Nanobody variants against a Helicobacter DUF177 protein

A leucine projecting from a helix stands out in this site on the Helicobacter DUF177 domain-containing protein, a surface otherwise made mostly of strands rich in lysine and glutamate.

Target sequence: MKLEMRKIASNVPKKISLEYEGVSLEGEVVRLNGKIFRLNARIKGELMLVCSLSGKEFKRQIDEPLVLHVSDGVWDMQSQSLGFDNLDVIESFNGFIDLSEILRSEVESIKLDYHYTD

Starting nanobody (VHH): EVQLLESGGGEVQPGGSLRLSCAASGFTFSGFLMSWYRQAPGKQREWVSTIGIFGITLYAESVKGRFTISRDNAKNTLYLQMSSLRAEDTAVYYCAAARPFFGVVDLENEDDYDYWGQGTLVTVKP

Predicted structure:
Amino acid sequence: MKLEMRKIASNVPKKISLEYEGVSLEGEVVRLNGKIFRLNARIKGELMLVCSLSGKEFKRQIDEPLVLHVSDGVWDMQSQSLGFDNLDVIESFNGFIDLSEILRSEVESIKLDYHYTD
Amino acid sequence: EVQLLESGGGEVQPGGSLRLSCAASGFTFSGFLMSWYRQAPGKQREWVSTIGIFGITLYAESVKGRFTISRDNAKNTLYLQMSSLRAEDTAVYYCAAARPFFGVVDLENEDDYDYWGQGTLVTVKP
Repeated sequence: MKLEMRKIASNVPKKISLEYEGVSLEGEVVRLNGKIFRLNARIKGELMLVCSLSGKEFKRQIDEPLVLHVSDGVWDMQSQSLGFDNLDVIESFNGFIDLSEILRSEVESIKLDYHYTD
Repeated sequence: EVQLLESGGGEVQPGGSLRLSCAASGFTFSGFLMSWYRQAPGKQREWVSTIGIFGITLYAESVKGRFTISRDNAKNTLYLQMSSLRAEDTAVYYCAAARPFFGVVDLENEDDYDYWGQGTLVTVKP
């Protein structure tokens, strides 16, 4: 399921919820200007991870904010004054925000990061 | 069979409080996000609040700070604590359930919800 950018009006956040592999994402997408959107959400749930020290599987509770930006087309940092100097901006070239891919990518990134148990 | 049964509606003075309940049966309550909607006379039904399967809460701007959504998975019950009630809160309140597992749920799109209650009337006296 994808959100259509042209249906997201300025100052009218789109309220959304989705789930992937035991992790929920709930929050809103807001249009900041004619090109930039912000996902302002929280991810929560439980993941099966592998300890970076012992190699053992363990369950980790996830309860974290998720804030990121999506550009309608090419992101031009010099033309945008939105105060996110070092933030990654996802570029979309089809007029949609793919929230399922965003959550999937975030969960996979957590799985690949450093973890410890007990 | 699936049932969602709202209760707790009634008449209240402006500034007053009410607590709505929604008793659920016939499905695995803990696996569903739960929402409250409301419909004022002559208006479209509108989203009020959502609580996710892991307890994340979201609110419509018009009720933020005055309403509190909660759930009790052991009792299969959804709640809405309403305070500082205003005349514009007068409406029939509905609970609704959606399974977030099948993709993105647009919380403000009634068609994304699998189950609906029949509603409970809240009247805030002028």

Every structure and binding effect here is computed, not measured. In the starting model, the binder's CDR3 runs along the target strand from Lys15 to Glu19 and reaches the helix at Leu99, while CDR2 covers the strands around target Glu26 and Lys44. Each step mutates the reference, the best binder so far, and is compared with it.

Step 1. The CDR3 mutation p.Val104Ala is predicted to diminish binding sharply. In the reference, the valine sits among target Met1, Ile16, Leu18 and Leu99. Alanine probably leaves this hydrophobic patch underfilled, although the variant yields no reliable pose to confirm it.

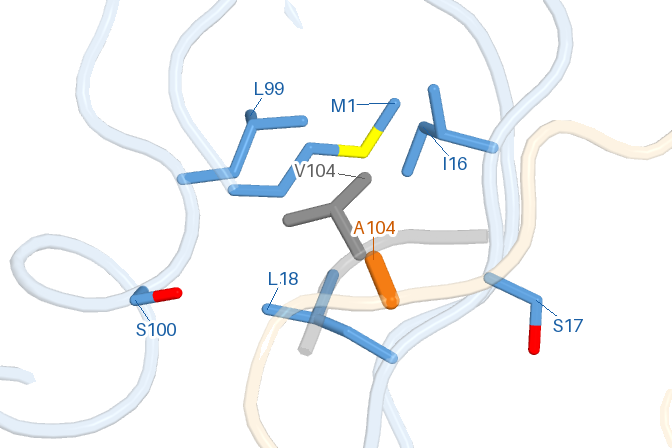
The p.Val104Ala site, with the old side chain in gray, the new one in orange and target residues, including Ile16, Leu18 and Leu99, in blue. In every panel, a dashed line is a polar contact in that particular model; the description keeps to bonds found in a majority of the models.

Step 2. With p.Glu108Trp in CDR3, predicted affinity falls steeply. The glutamate lies against target Lys15, where a negative charge is plausibly useful. The variant cannot be placed with confidence, so lost charge and added bulk both remain possible causes.

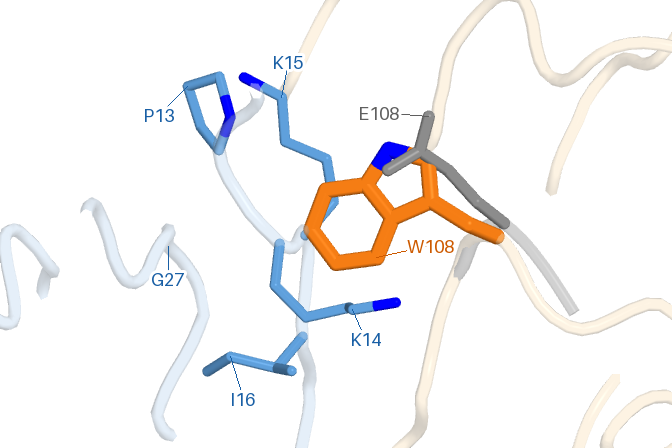
The p.Glu108Trp variant laid onto the reference pose, near target Pro13, Lys14 and Lys15.

Step 3. The CDR2 variant p.Gly52Asn is expected to be a much weaker binder. The glycine only grazes target Glu26, and no dependable pose emerges for asparagine. There may be little room for a side chain, or the loop may need glycine's backbone freedom.

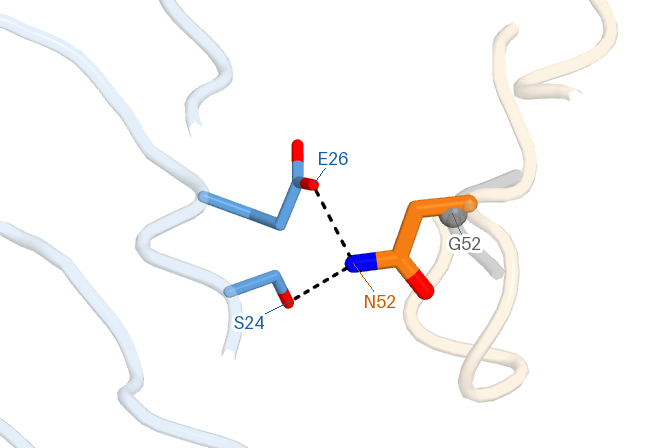
The p.Gly52Asn site beside target Ser24 and Glu26.

Step 4. Combining p.Phe54Gly in CDR2 with p.Val105Ile in CDR3 is predicted to diminish binding. The phenylalanine rests on target Gly22, Ser24, Lys44 and Gly45, while the valine's backbone pairs with that of target Ser17. Removing the ring could cost packing, but the pose is uncertain and this step cannot separate the two mutations.

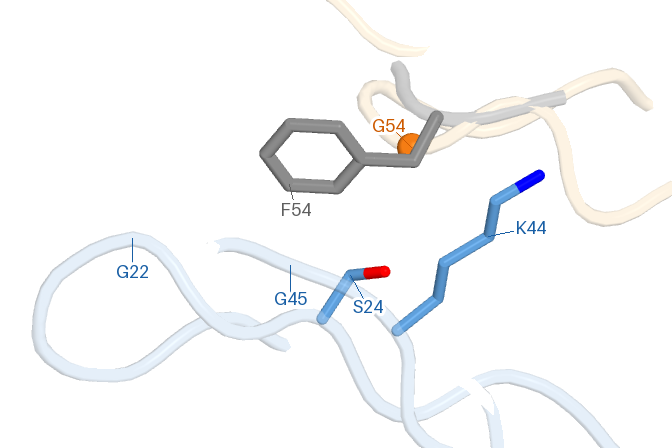
The p.Phe54Gly site with target Gly22, Ser24, Lys44 and Gly45.

Step 5. The CDR3 mutation p.Asp106Glu is predicted to boost binding greatly, and this variant replaces the starting design as the reference. Glutamate keeps aspartate's salt bridge to target Lys14 and adds packing against target Leu3. One extra methylene seems to provide the reach to do both.

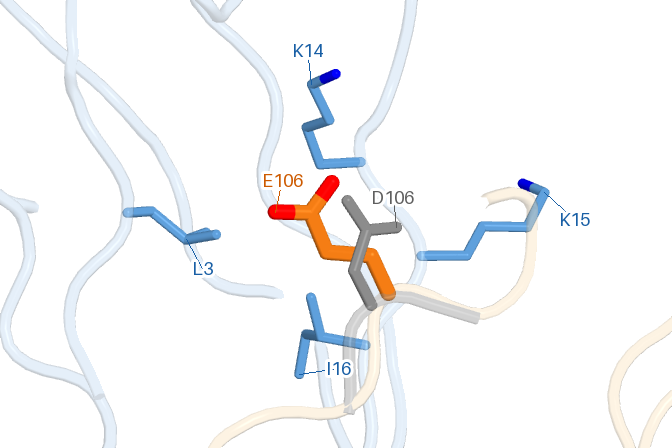
The p.Asp106Glu site with target Leu3, Lys14, Lys15 and Ile16.

Step 6. With p.Phe101Val in CDR3, predicted affinity rises, and the mutation is carried forward. In the current reference the phenylalanine has no consistent partner, whereas valine lies against target Glu19. Binder Pro100 also gains a backbone hydrogen bond to that glutamate, and binder Ile53 meets target Ser24. The smaller, beta-branched residue may help the loop settle along the strand.

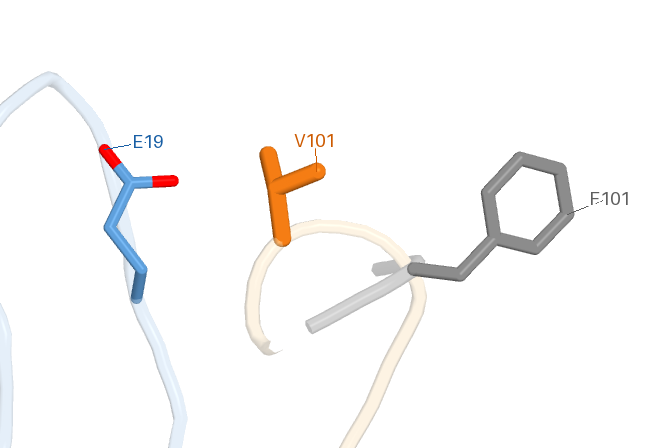
The p.Phe101Val site beside target Glu19, with the old binder laid onto the new pose.

Step 7. Made alone, p.Phe54Gly is predicted to diminish binding and is not kept. The backbone hydrogen bond to target Lys44 survives, but packing against target Gly22, Val23, Ser24, Lys44 and Gly45 disappears. This suggests that the side chain contributes, and that its removal accounts for at least part of step 4.

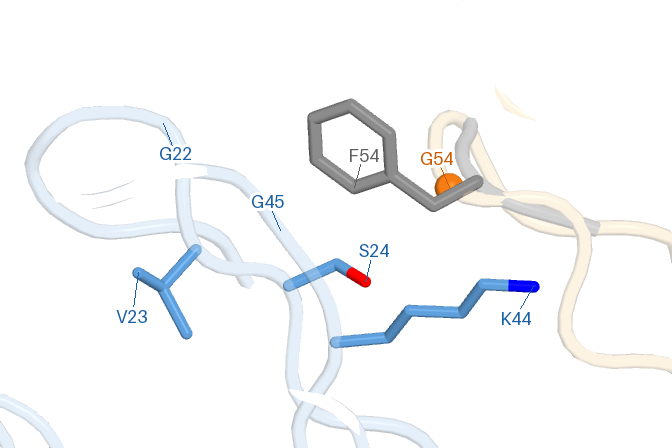
The p.Phe54Gly site with target Gly22, Val23, Ser24, Lys44 and Gly45.

Step 8. The p.Glu108Val variant is expected to be a far weaker binder. The glutamate now only brushes target Pro13 and Lys15, and the variant has no trustworthy pose, so contacts explain little. Since valine and tryptophan both fare badly, charge or polarity probably matters more than size.

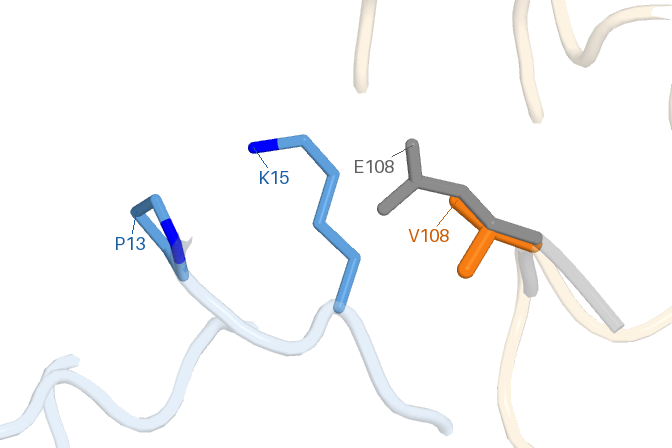
The p.Glu108Val variant laid onto the reference pose, near target Pro13 and Lys15.

Step 9. Combining p.Leu33Val in CDR1 with p.Phe54Lys in CDR2 is predicted to boost binding, and both enter the reference. Valine settles against target Ser17, which leucine hardly reaches. Lysine gives up target Gly22 and Val23 but keeps the packing on Ser24, Lys44 and Gly45 and the backbone bond to Lys44, so its aliphatic stem may stand in for the ring. Binder Ile56 also gains target Ile43, and binder Val104 gains target Lys2. Neither mutation can be credited separately.

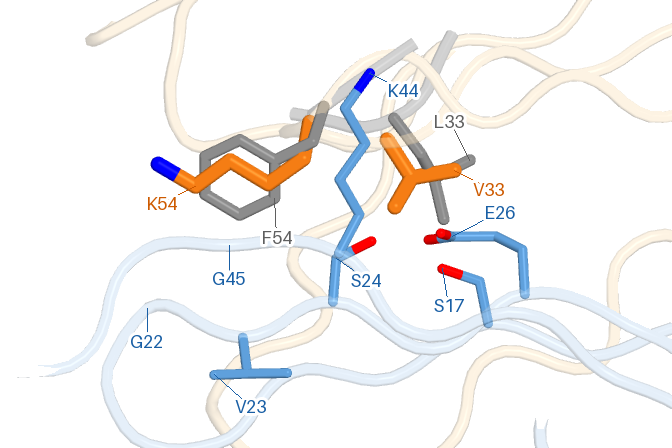
The p.Leu33Val and p.Phe54Lys sites with target residues including Ser17, Ser24, Lys44 and Gly45.

Step 10. With p.Val105Ile alone, predicted affinity falls, and the reference stands. Isoleucine retains the backbone bond to target Ser17 and adds packing there. However, binder Pro100 loses target Leu18 and binder Val104 loses target Lys2, as though the extra bulk nudges the loop out of place.

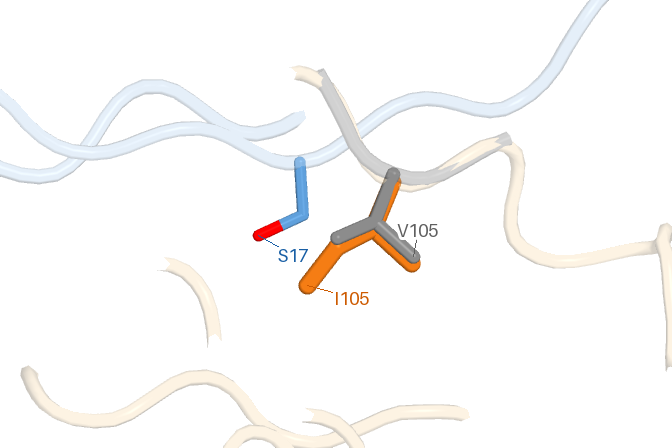
The p.Val105Ile site beside target Ser17.

Step 11. At the same position, p.Val105Leu is predicted to diminish binding sharply. Leucine also keeps the backbone bond and leans on target Ser17, but binder Val33 loses that serine, and binder Ile53 loses target Glu19 and Ser24. Both larger residues appear to crowd their neighbours, and isoleucine may cost less because it retains valine's beta branch.

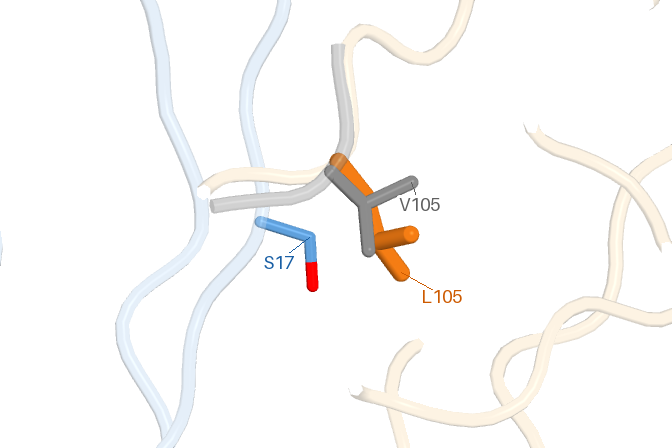
The p.Val105Leu site beside target Ser17.

Step 12. A variant carrying p.Gly52Lys and p.Glu106Gln is expected to be a much weaker binder. In this reference, binder Gly52 skims target Glu26, and binder Glu106 touches target Leu3 without its earlier salt bridge. No reliable pose is available. Crowding at position 52 would fit step 3, but the lost charge at 106 may also contribute.

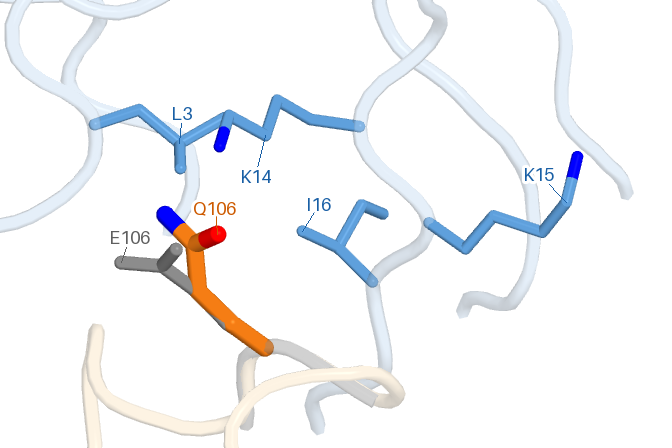
The p.Glu106Gln site near target Leu3 and Lys14, with the variant laid onto the reference pose.

Step 13. When p.Leu58Arg in CDR2 accompanies p.Val104Leu, predicted affinity falls steeply. Binder Leu58 covers target Glu26 and Gly27, while binder Val104 fits among target Lys2, Ile16, Leu18 and Leu99. Arginine might pack poorly despite the nearby acid, or leucine might overfill the valine's niche. With two mutations and an uncertain pose, the cause stays open.

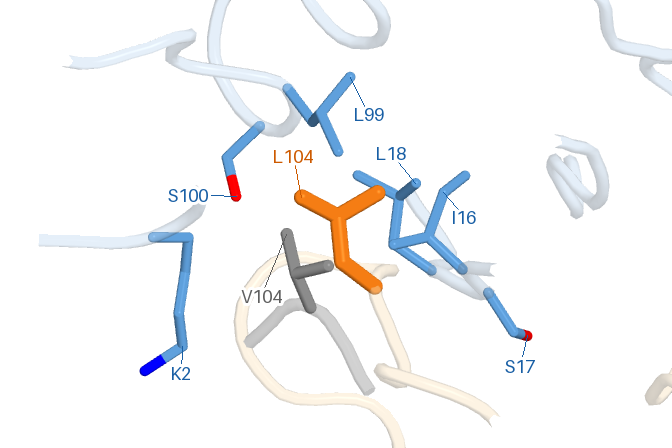
The p.Val104Leu site near target Ile16, Leu18 and Leu99, with the variant laid onto the reference pose.

Step 14. The CDR3 mutation p.Pro100Met is predicted to diminish binding. Methionine keeps contact with target Leu18 and Glu19 and adds Ser17, but the backbone hydrogen bond to Glu19 is gone. Binder Val33 also loses target Ser17, and binder Val104 loses target Lys2. Proline's rigid ring probably holds the backbone in position for that bond.

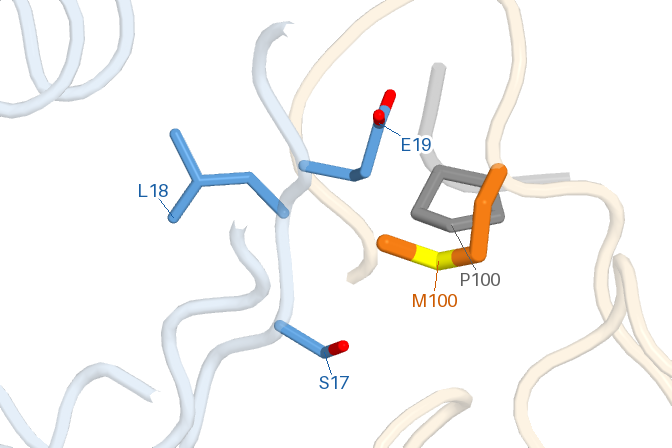
The p.Pro100Met site with target Ser17, Leu18 and Glu19.

Step 15. With p.Pro100Gln, predicted affinity falls a long way. Glutamine hydrogen-bonds to target Ser17 and still touches Leu18 and Glu19, yet it too forfeits the backbone bond. Binder Ile53 loses target Ser24, and binder Val104 trades target Lys2 for Met1. A new side-chain bond seems a poor substitute for proline's geometry.

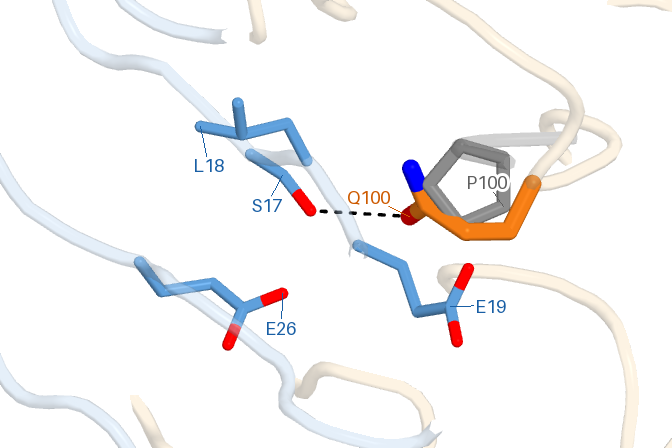
The p.Pro100Gln site with target Ser17, Leu18, Glu19 and Glu26.

Step 16. The p.Val104Glu variant is expected to be a far weaker binder. Glutamate leaves target Lys2, Ile16, Leu18 and Leu99, instead resting on target Met1 and hydrogen-bonding to its backbone and to target Ser100. Binder Ile53 and Pro100 lose packing too. The carboxylate apparently avoids the hydrophobic patch, disturbing the wider interface.

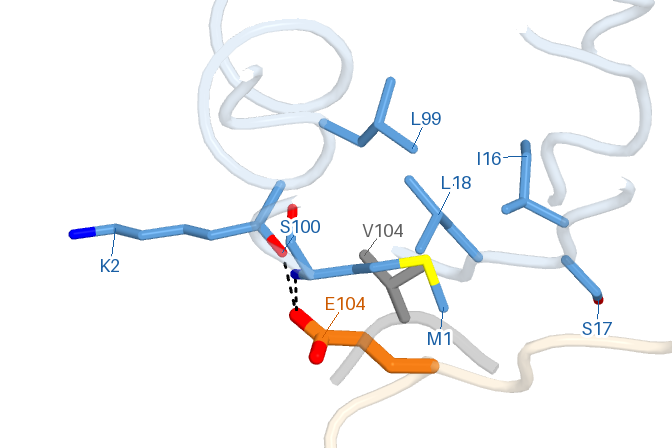
The p.Val104Glu site with target residues including Met1, Ile16, Leu18, Leu99 and Ser100.

The best design of the series is the reference from step 9, carrying p.Leu33Val, p.Phe54Lys, p.Phe101Val and p.Asp106Glu. It is expected to be a much stronger binder than the start, and its interface is modelled with confidence.

Final sequence: EVQLLESGGGEVQPGGSLRLSCAASGFTFSGFVMSWYRQAPGKQREWVSTIGIKGITLYAESVKGRFTISRDNAKNTLYLQMSSLRAEDTAVYYCAAARPVFGVVELENEDDYDYWGQGTLVTVKP

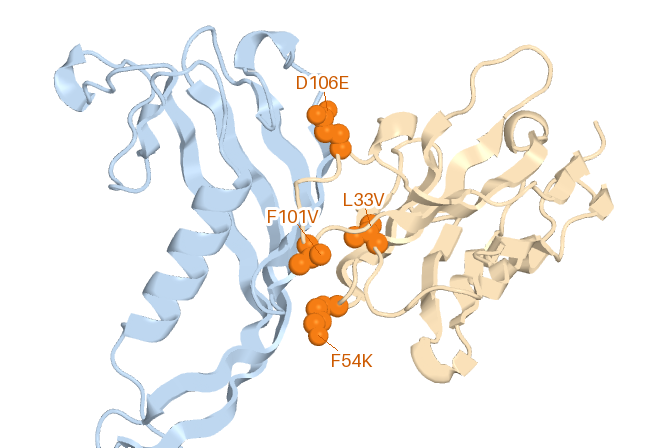
The whole final complex, with the target in pale blue, the binder in pale orange and side chains that differ from the start as orange spheres.

Against this target, the predictions favor a CDR3 that pairs backbone to backbone with the strand, joining binder Pro100, Val105 and Leu107 to target Glu19, Ser17 and Lys15, respectively. Binder Val104 supplies a compact hydrophobic anchor among target Ile16, Leu18 and Leu99. Elsewhere in that loop, they favor valine over phenylalanine at 101, a glutamate long enough to reach target Leu3 at 106, and glutamate at 108 despite its sparse contacts.

In CDR2, the favored arrangement has glycine at 52, aliphatic residues at 53, 56 and 58 lying across the target strands, and a side chain at 54 long enough to cover target Ser24, Lys44 and Gly45. Lysine serves there when paired with binder Val33, and framework Trp47 completes the interface against target Lys15.

The predictions argue against shrinking or charging binder position 104, enlarging 105, replacing Pro100, stripping the side chain from 54, adding one at 52, or making 108 hydrophobic. At positions 100, 104 and 105, they favor preserving the fit of the whole loop over gaining a new local contact.